Nanobody substitutions against a response regulator receiver protein

The target was a response regulator receiver protein from Alphaproteobacteria, possibly a single domain of it: MSLILVIDDNEDLRAVIRRTLEAVGHQVLDAQDGRQGLKLLQQHAPQVMITDILMPTKEGLETIREAKALKPQLAIIAMSGGGSMDSRDLLRIAQEFGADIILEKPFRSATVRQAVEALVAKHGSNAPN

The starting nanobody, numbered sequentially along its chain: QVQLQESGGGLVQAGGSLRLSCAASGSSGSFLYIGWYRQAPGKQRELVAHSGESGYEEYADSVKGRFTISRDNAKNTVYLQMNSLKPEDTAVYYCNAALPAVEGVIIFYWGQGTQVTVSS

Predicted starting complex, target first:
């Protein structure tokens, strides 16, 4: 079981993610923006951060950069809204900022649980730096 | 479980060629992003080439015109063709790829690396 930080400005989505992850025994911290999220990261030791990278455009990406500077081992799930943006730009950007998993919106609640489980299973290997 | 395995590295004379391969095992889908990175001793890892599903290709300035990234989705394999090799190309080369796991979930994987040594 893991401590998970969820950052998204959508209160309803955060509630769904929280309920889904708590139902399987994870603990959840949630924040409405990157500033709150980074404060929680400093006050606690979450193992996974789930954050939207596109809705608060540069703030989401800056949040990932700052979080990785504070905790280089932090695992990142980046949520993506899709829209008209080219998918190659999203994957390139996510890779550049150090995301481990992309979770494409819209997604089912079970999908966020599966992403967390896949990340925990994968995180034992070292990536080249 | 998805794993990436590089091969094709080795010792080659300057001006020579090598083709690196990166085979994905355990994948249920096609590559959505492919990339090759390299790290020379004492230096930070740098991008060499990458490509996405739309077919775009981007190369580091130092390798443009000499290196070509490609893929064979039927074999779940990524390639880096390296021509006109220089001693400065000596490094460990790493494969990086994004693959679908379940609907709406995309995961980035790294290979273990393969050594390329270019002698003068």
């Amino acid at each position: 079981m893991s401590l998970i930080l969820v950052i998204d400005d959508n209160e309803d989505l955060r509630a769904v993610i929280r309920r889904t992850l708590e139902a399987v025994g994870h603990q959840v911290l949630d924040a409405q923006d990157g500033r709150q999220g980074l404060k929680l990261l400093q006050q606690h030791a979450p193992q996974v951060m789930i954050t939207d990278i596109l809705m608060p455009t540069k703030e989401g990406l800056e949040t990932i950069r700052e979080a990785k500077a504070l905790k280089p081992q932090l695992a990142i799930i980046a949520m993506s809204g899709g829209g008209s943006m080219d998918s190659r730009d999203l994957l390139r950007i996510a890779q550049e900022f150090g995301a481990d998993i992309i979770l494409e919106k819209p997604f089912r609640s079970a999908t966020v649980r599966q992403a967390v489980e896949a990340l925990v299973a994968k995180h034992g290997s070292n990536a080249p730096n | 479980q998805v794993q990436l395995q590089e091969s094709g590295g080795g010792l080659v004379q300057a001006g020579g060629s090598l083709r690196l391969s990166c085979a994905a095992s355990g994948s249920s889908g096609s590559f959505l992003y492919i990339g090759w990175y390299r790290q020379a001793p004492g230096k930070q890892r740098e991008l060499v080439a990458h490509s996405g599903e739309s077919g775009y290709e981007e190369y580091a300035d130092s390798v443009k015109g000499r290196f070509t990234i490609s893929r064979d989705n039927a074999k779940n394999t990524v390639y880096l063709q390296m021509n006109s090799l220089k001693p400065e190309d000596t490094a460990v080369y790493y494969c990086n790829a994004a693959l679908p796991a379940v609907e709406g979930v995309i995961i980035f994987y790294w290979g273990q690396g393969t050594q390329v040594t270019v002698s003068s």

All structures and binding effects here came from computational prediction, not from experiments at the bench.

1. The first variant was F108D. In CDR3 of the starting design, which served as the initial reference, F108 lay against target L91, A94, Q95, D100 and I102, and its backbone hydrogen-bonded to target D100 and K122. The variant underperformed the reference in silico by a wide margin, and no reliable binding mode emerged. Aspartate probably failed to replace the ring's nonpolar surface, and it may also have been repelled by target D100.

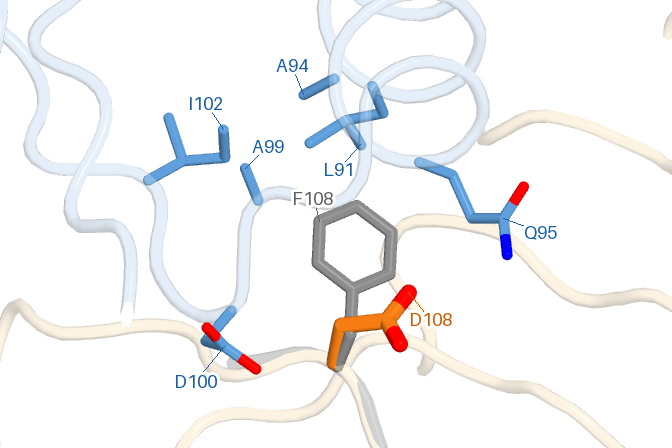
F108D overlaid on the earlier design's pose, with the old side chain in gray, the new one in orange and target residues, including L91, A94, D100 and I102, in blue. Here and below, any dashes link polar atoms that lie close in one sampled model; the text counts only contacts that most of the models share.

2. V105L changed a CDR3 valine that rested on A115 in a target helix. This variant outperformed the reference in silico. Leucine kept the A115 contact and also reached target T111 and the strand residue I101. The longer nonpolar side chain likely covered more of the surface between helix and strand. V105L was carried forward as the new reference.

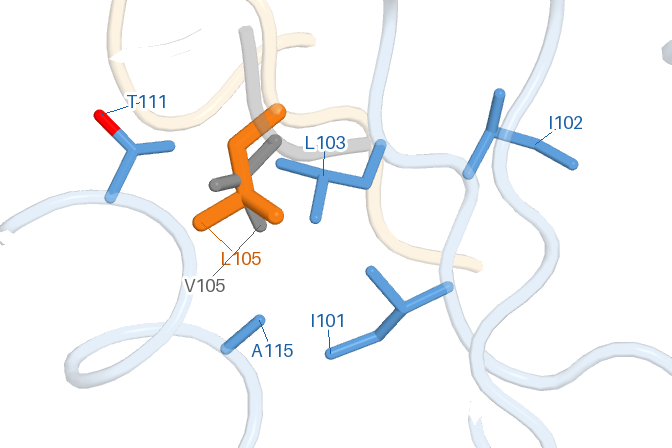
V105L with target I101, I102, L103, T111 and A115.

3. Y33V replaced a CDR1 tyrosine that leaned on target Q95 in the reference. In silico, it underperformed. Valine settled against target S87, L90 and L91, while binder H50 moved from target R92 to L91 and binder F108 lost its packing on L91 and Q95. The smaller residue seems to have shifted the fit along this helix, at a cost to F108 that the new contacts did not repay.

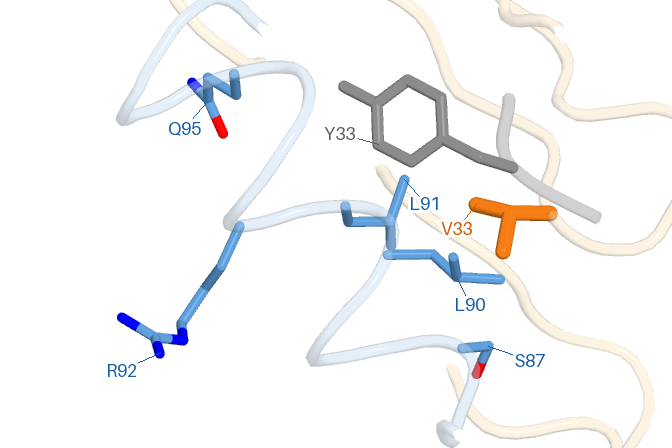
Y33V beside target S87, L90, L91, R92 and Q95.

4. Next came F108K. In the V105L reference, the phenylalanine contacted target L91, Q95, D100 and I102 and formed a backbone hydrogen bond with D100. The variant underperformed severely in silico and could not be placed on the target with confidence. Although lysine might in principle pair with target D100, a flexible, charged chain was presumably a poor substitute for a ring next to leucine and isoleucine.

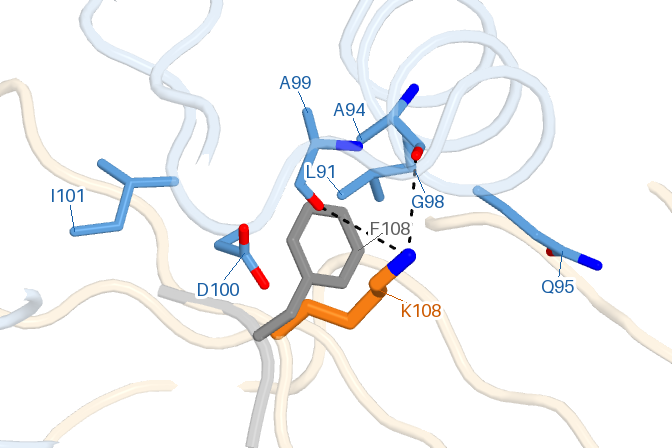
F108K with target residues including L91, A94, Q95 and D100.

5. E58D shortened an acidic CDR2 residue that only grazed target R92. The variant performed about level with the reference in silico. Aspartate stayed in the same marginal contact with R92, and binder N96 picked up a contact with target Q95. Keeping the charge at such a peripheral position apparently changed little, and the substitution was not retained.

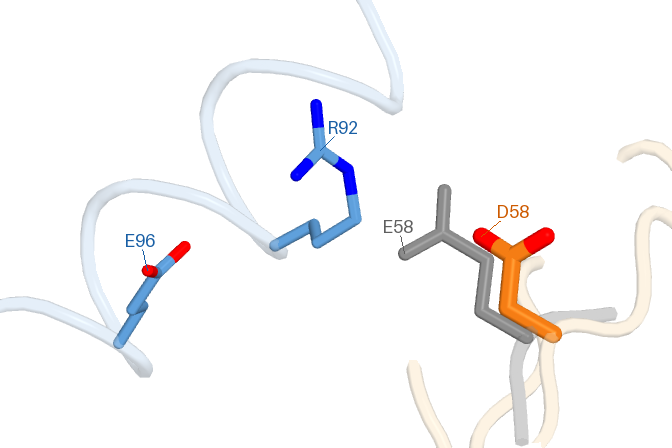
E58D near target R92 and E96.

6. I106L exchanged a CDR3 isoleucine for its isomer, at a residue whose backbone was hydrogen-bonded to that of I102 in the target strand. The result was marked underperformance in silico, with no dependable pose. The contacts did not explain so large an effect from so small a change. One possibility is that leucine, which favors extended strands less than isoleucine does, weakened the backbone pairing.

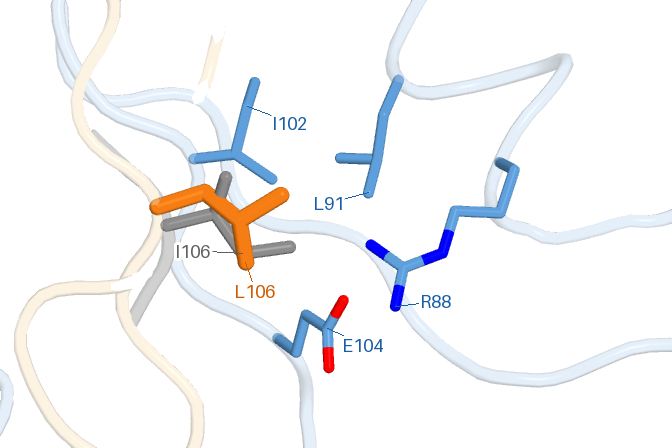
I106L with target R88, L91, I102 and E104.

7. The neighboring CDR3 residue, which sat against target I101, was changed by I107M. This variant underperformed the reference in silico. Methionine still touched I101 and extended to A118 in the target helix, so the extra reach did not translate into better predicted binding. A flexible side chain may have supported the paired backbone less well than the compact, beta-branched isoleucine.

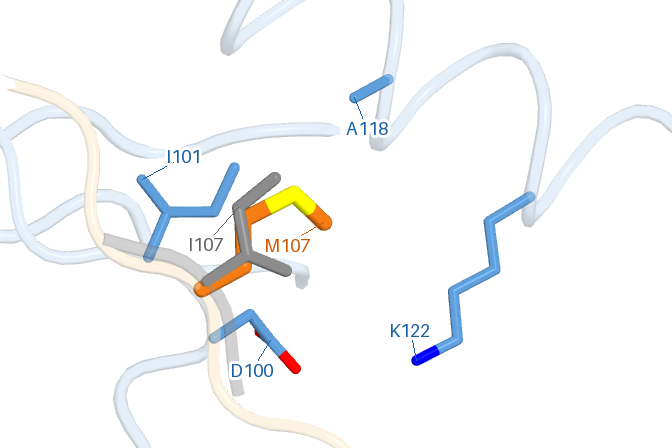
I107M among target D100, I101, A118 and K122.

8. F108N put a neutral amide in place of the ring that contacted target L91, Q95, D100 and I102. In silico it underperformed heavily, and the model found no convincing arrangement of the complex. Since asparagine carries no charge, the earlier results at this position were unlikely to be purely electrostatic. Loss of a large nonpolar side chain was the common feature.

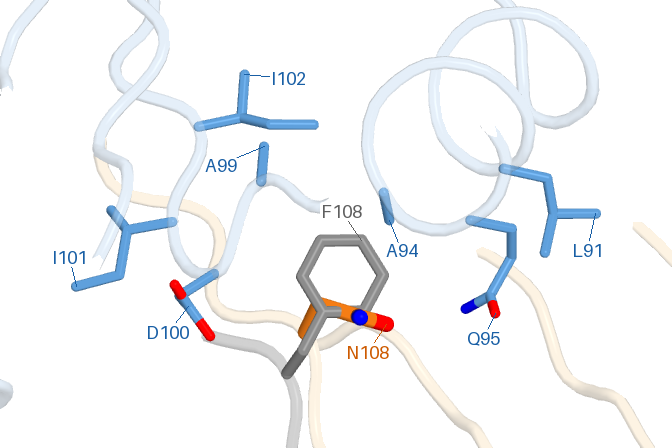
F108N with target residues including L91, Q95, D100 and I102.

9. I107F introduced an aromatic ring where the binder's isoleucine met target I101. The reference outperformed this variant in silico. Like methionine, phenylalanine contacted target I101 and A118, and this time binder L105 slipped from target I101 to L103. Both larger residues reached A118 and both did worse, which suggested that isoleucine already suited the available space.

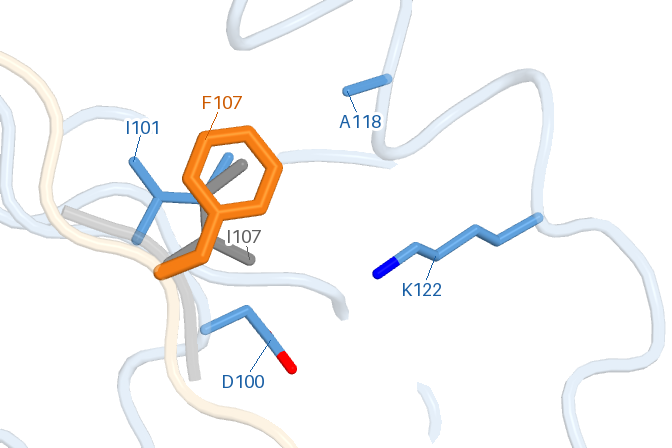
I107F among target D100, I101, A118 and K122.

10. F108A cut the side chain back to a methyl group, removing the ring that lay on target L91, Q95, D100 and I102. It underperformed drastically in silico, again without a trustworthy pose. Alanine adds no polar group and can still make backbone hydrogen bonds, so the bulk of the ring itself appeared necessary to hold the predicted complex together.

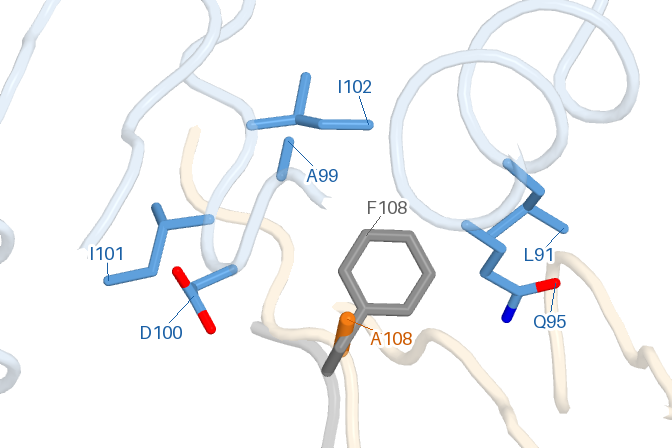
F108A with target residues including L91, Q95, D100 and I102.

11. In CDR1, L32I altered a leucine that only brushed target L91. The variant underperformed in silico. Isoleucine made similarly faint contacts, now with target S87 and L90, and the adjacent binder Y33 lost its contact with target Q95. Branching closer to the backbone may have nudged the loop without providing any firm packing in return.

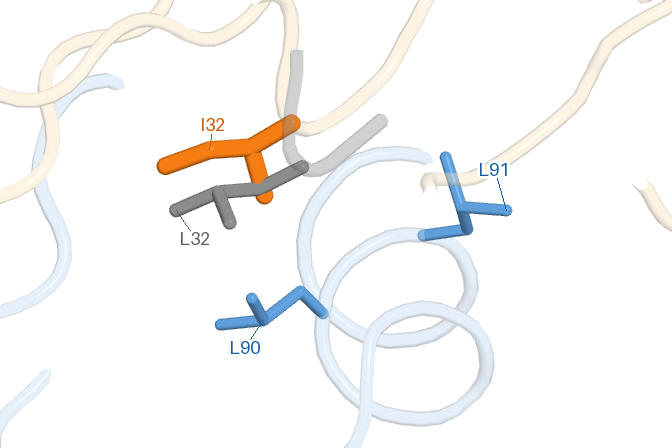
L32I near target L90 and L91.

12. Y33R placed a positive charge at the CDR1 position that rested on target Q95. Compared with the reference, it underperformed in silico. Arginine lay along target L91 and R92, bringing like charges close together, and binder H50 lost its contact with R92. Repulsion probably contributed, although uncharged valine had also done worse, so losing the tyrosine ring may have mattered in both variants.

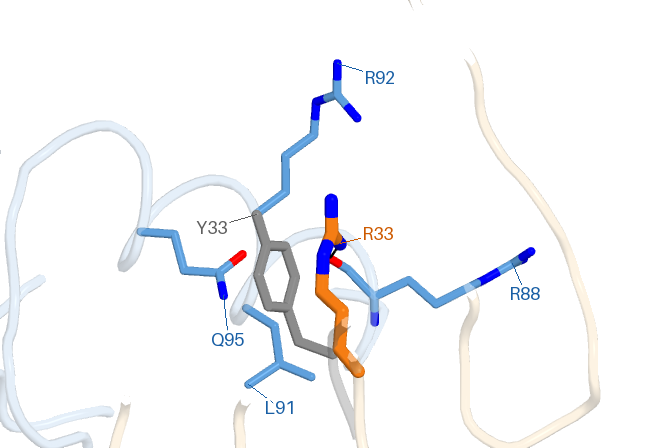
Y33R beside target R88, L91, R92 and Q95.

13. F108L substituted an aliphatic side chain for the ring touching target L91, Q95, D100 and I102. It underperformed in silico, though less severely than the earlier substitutions here. Leucine kept the backbone hydrogen bond to target D100 and packed on A94, A99 and D100, but no longer on L91, Q95 or I102. Elsewhere, binder Y37 lost its hydrogen bond to target Q95, and binder L105 gained a contact with target L103. A sizeable hydrophobic residue seemed enough to preserve a pose, but leucine probably filled the site less completely.

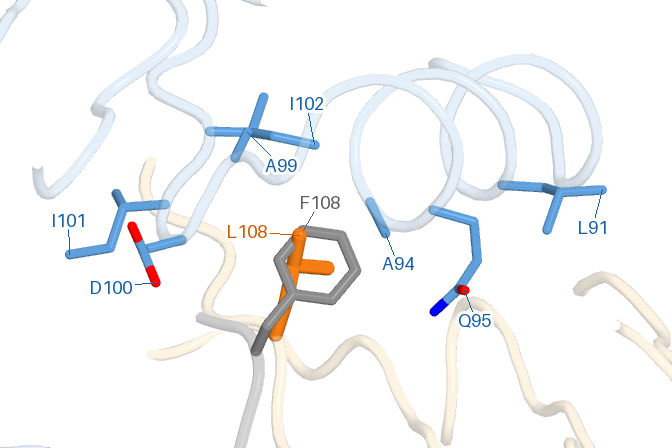
F108L with target residues including L91, A94, A99, D100 and I102.

14. F108D was tried again, now in the V105L background, where the ring still contacted target L91, Q95, D100 and I102. Once more the variant underperformed sharply in silico and gave no credible pose. The improvement at binder position 105 evidently could not offset a small acidic residue in this largely nonpolar site.

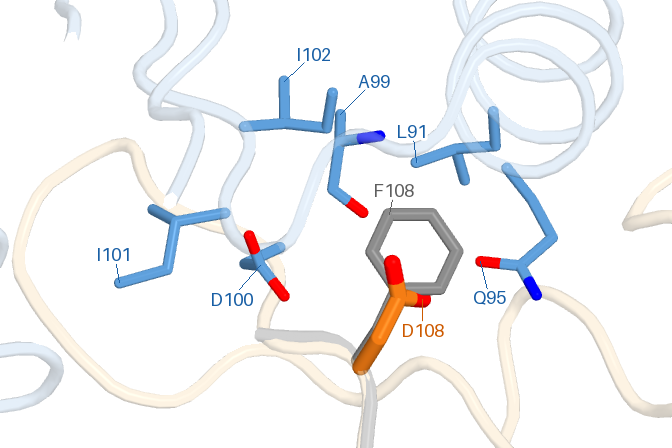
F108D overlaid on the V105L reference pose, with target residues including L91, Q95, D100 and I102.

15. I106F enlarged the CDR3 residue whose backbone paired with target I102. In silico, this variant outperformed the reference. Phenylalanine preserved the backbone hydrogen bond and added packing against target E104. The rest of the binder also adjusted: L32 gained a contact with target L90, Y33 moved from target Q95 to A94, and framework L47 met Q95, while Y37 lost its hydrogen bond to Q95 and H50 its contact with target R92. Like isoleucine, and more than leucine, phenylalanine favors strands, so it may have sustained the pairing while covering more surface. The wider rearrangement could also have contributed. V105L+I106F became the reference.

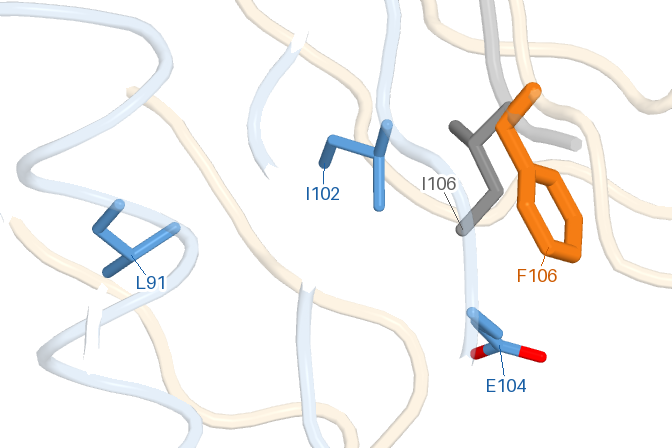
I106F with target L91, I102 and E104.

16. A98I added bulk at a CDR3 alanine that had no consistent contact with the target. The variant underperformed the new reference in silico by a large margin. Isoleucine packed on target L90, as did binder F106 and F108, and binder Y94 gained a contact with target P128. However, the contacts of binder L32, Y33 and L47 with target L90, A94 and Q95, respectively, all disappeared. The larger side chain probably wedged against the helix and displaced the fit that had come with I106F.

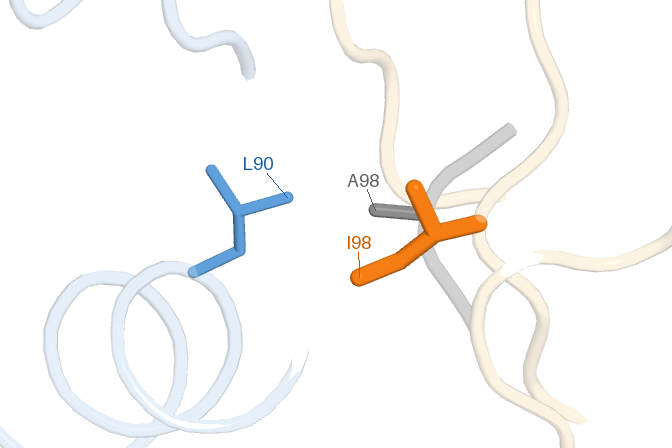
A98I next to target L90.

17. F108Y added a hydroxyl to the ring, which in this reference contacted target A94, A99, D100 and I102, with backbone hydrogen bonds to target D100 and K122. Tyrosine underperformed greatly in silico, leaving the complex without a well-defined pose. Aromatic character alone was therefore insufficient. The hydroxyl may have clashed with the target or been buried without a hydrogen-bonding partner.

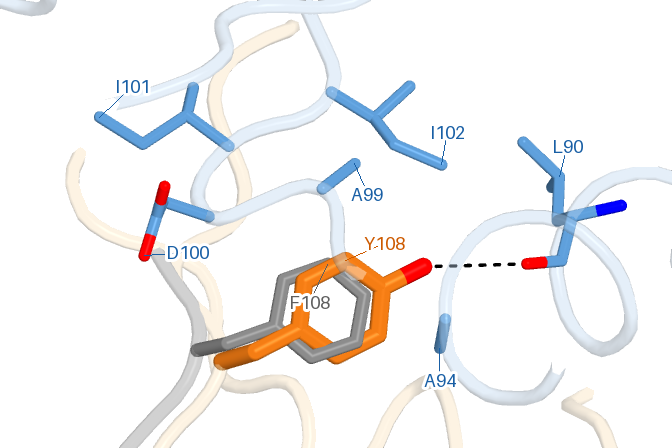
F108Y with target residues including A94, A99, D100 and I102.

The best design overall was V105L+I106F, which far outperformed the starting nanobody in silico, although its interface was predicted with only moderate confidence. Its sequence was: QVQLQESGGGLVQAGGSLRLSCAASGSSGSFLYIGWYRQAPGKQRELVAHSGESGYEEYADSVKGRFTISRDNAKNTVYLQMNSLKPEDTAVYYCNAALPAVEGLFIFYWGQGTQVTVSS

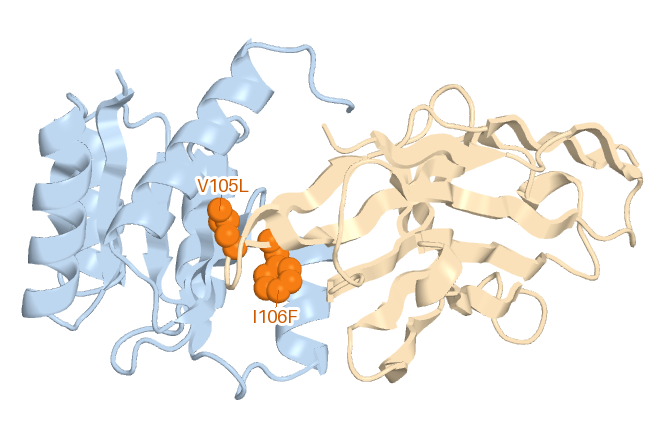
The final complex, with the target in pale blue, the binder in pale orange and the side chains changed by V105L+I106F as orange spheres.

For this target, the predictions favored a CDR3 that ran alongside the target strand, with the backbones of binder G104, F106 and F108 hydrogen-bonded to target E104, I102 and D100, respectively. Along that stretch they favored leucine at 105, reaching target T111, Q114 and A115; phenylalanine at 106, against target E104; and compact isoleucine at 107, on target I101. Position 108 called for phenylalanine, nestled among target A94, A99, D100 and I102, and every alternative tried there lowered predicted binding.

Further support came from the target helix spanning S87 to Q95. The predictions preferred binder L32 and Y33 to the replacements tried, with a small residue at 98 leaving room near target L90, while position 58 accepted either acidic side chain. Binder Y37, L47, H50, S54 and Y56 also contacted this helix, and R45 and W110 met the target's C-terminal tail, but none of these was varied. The changes to avoid, according to the predictions, were charged, polar or small residues at 108, even tyrosine; leucine at 106; extra bulk at 98 or 107; and valine or arginine at 33, where a positive charge ended up beside target R92.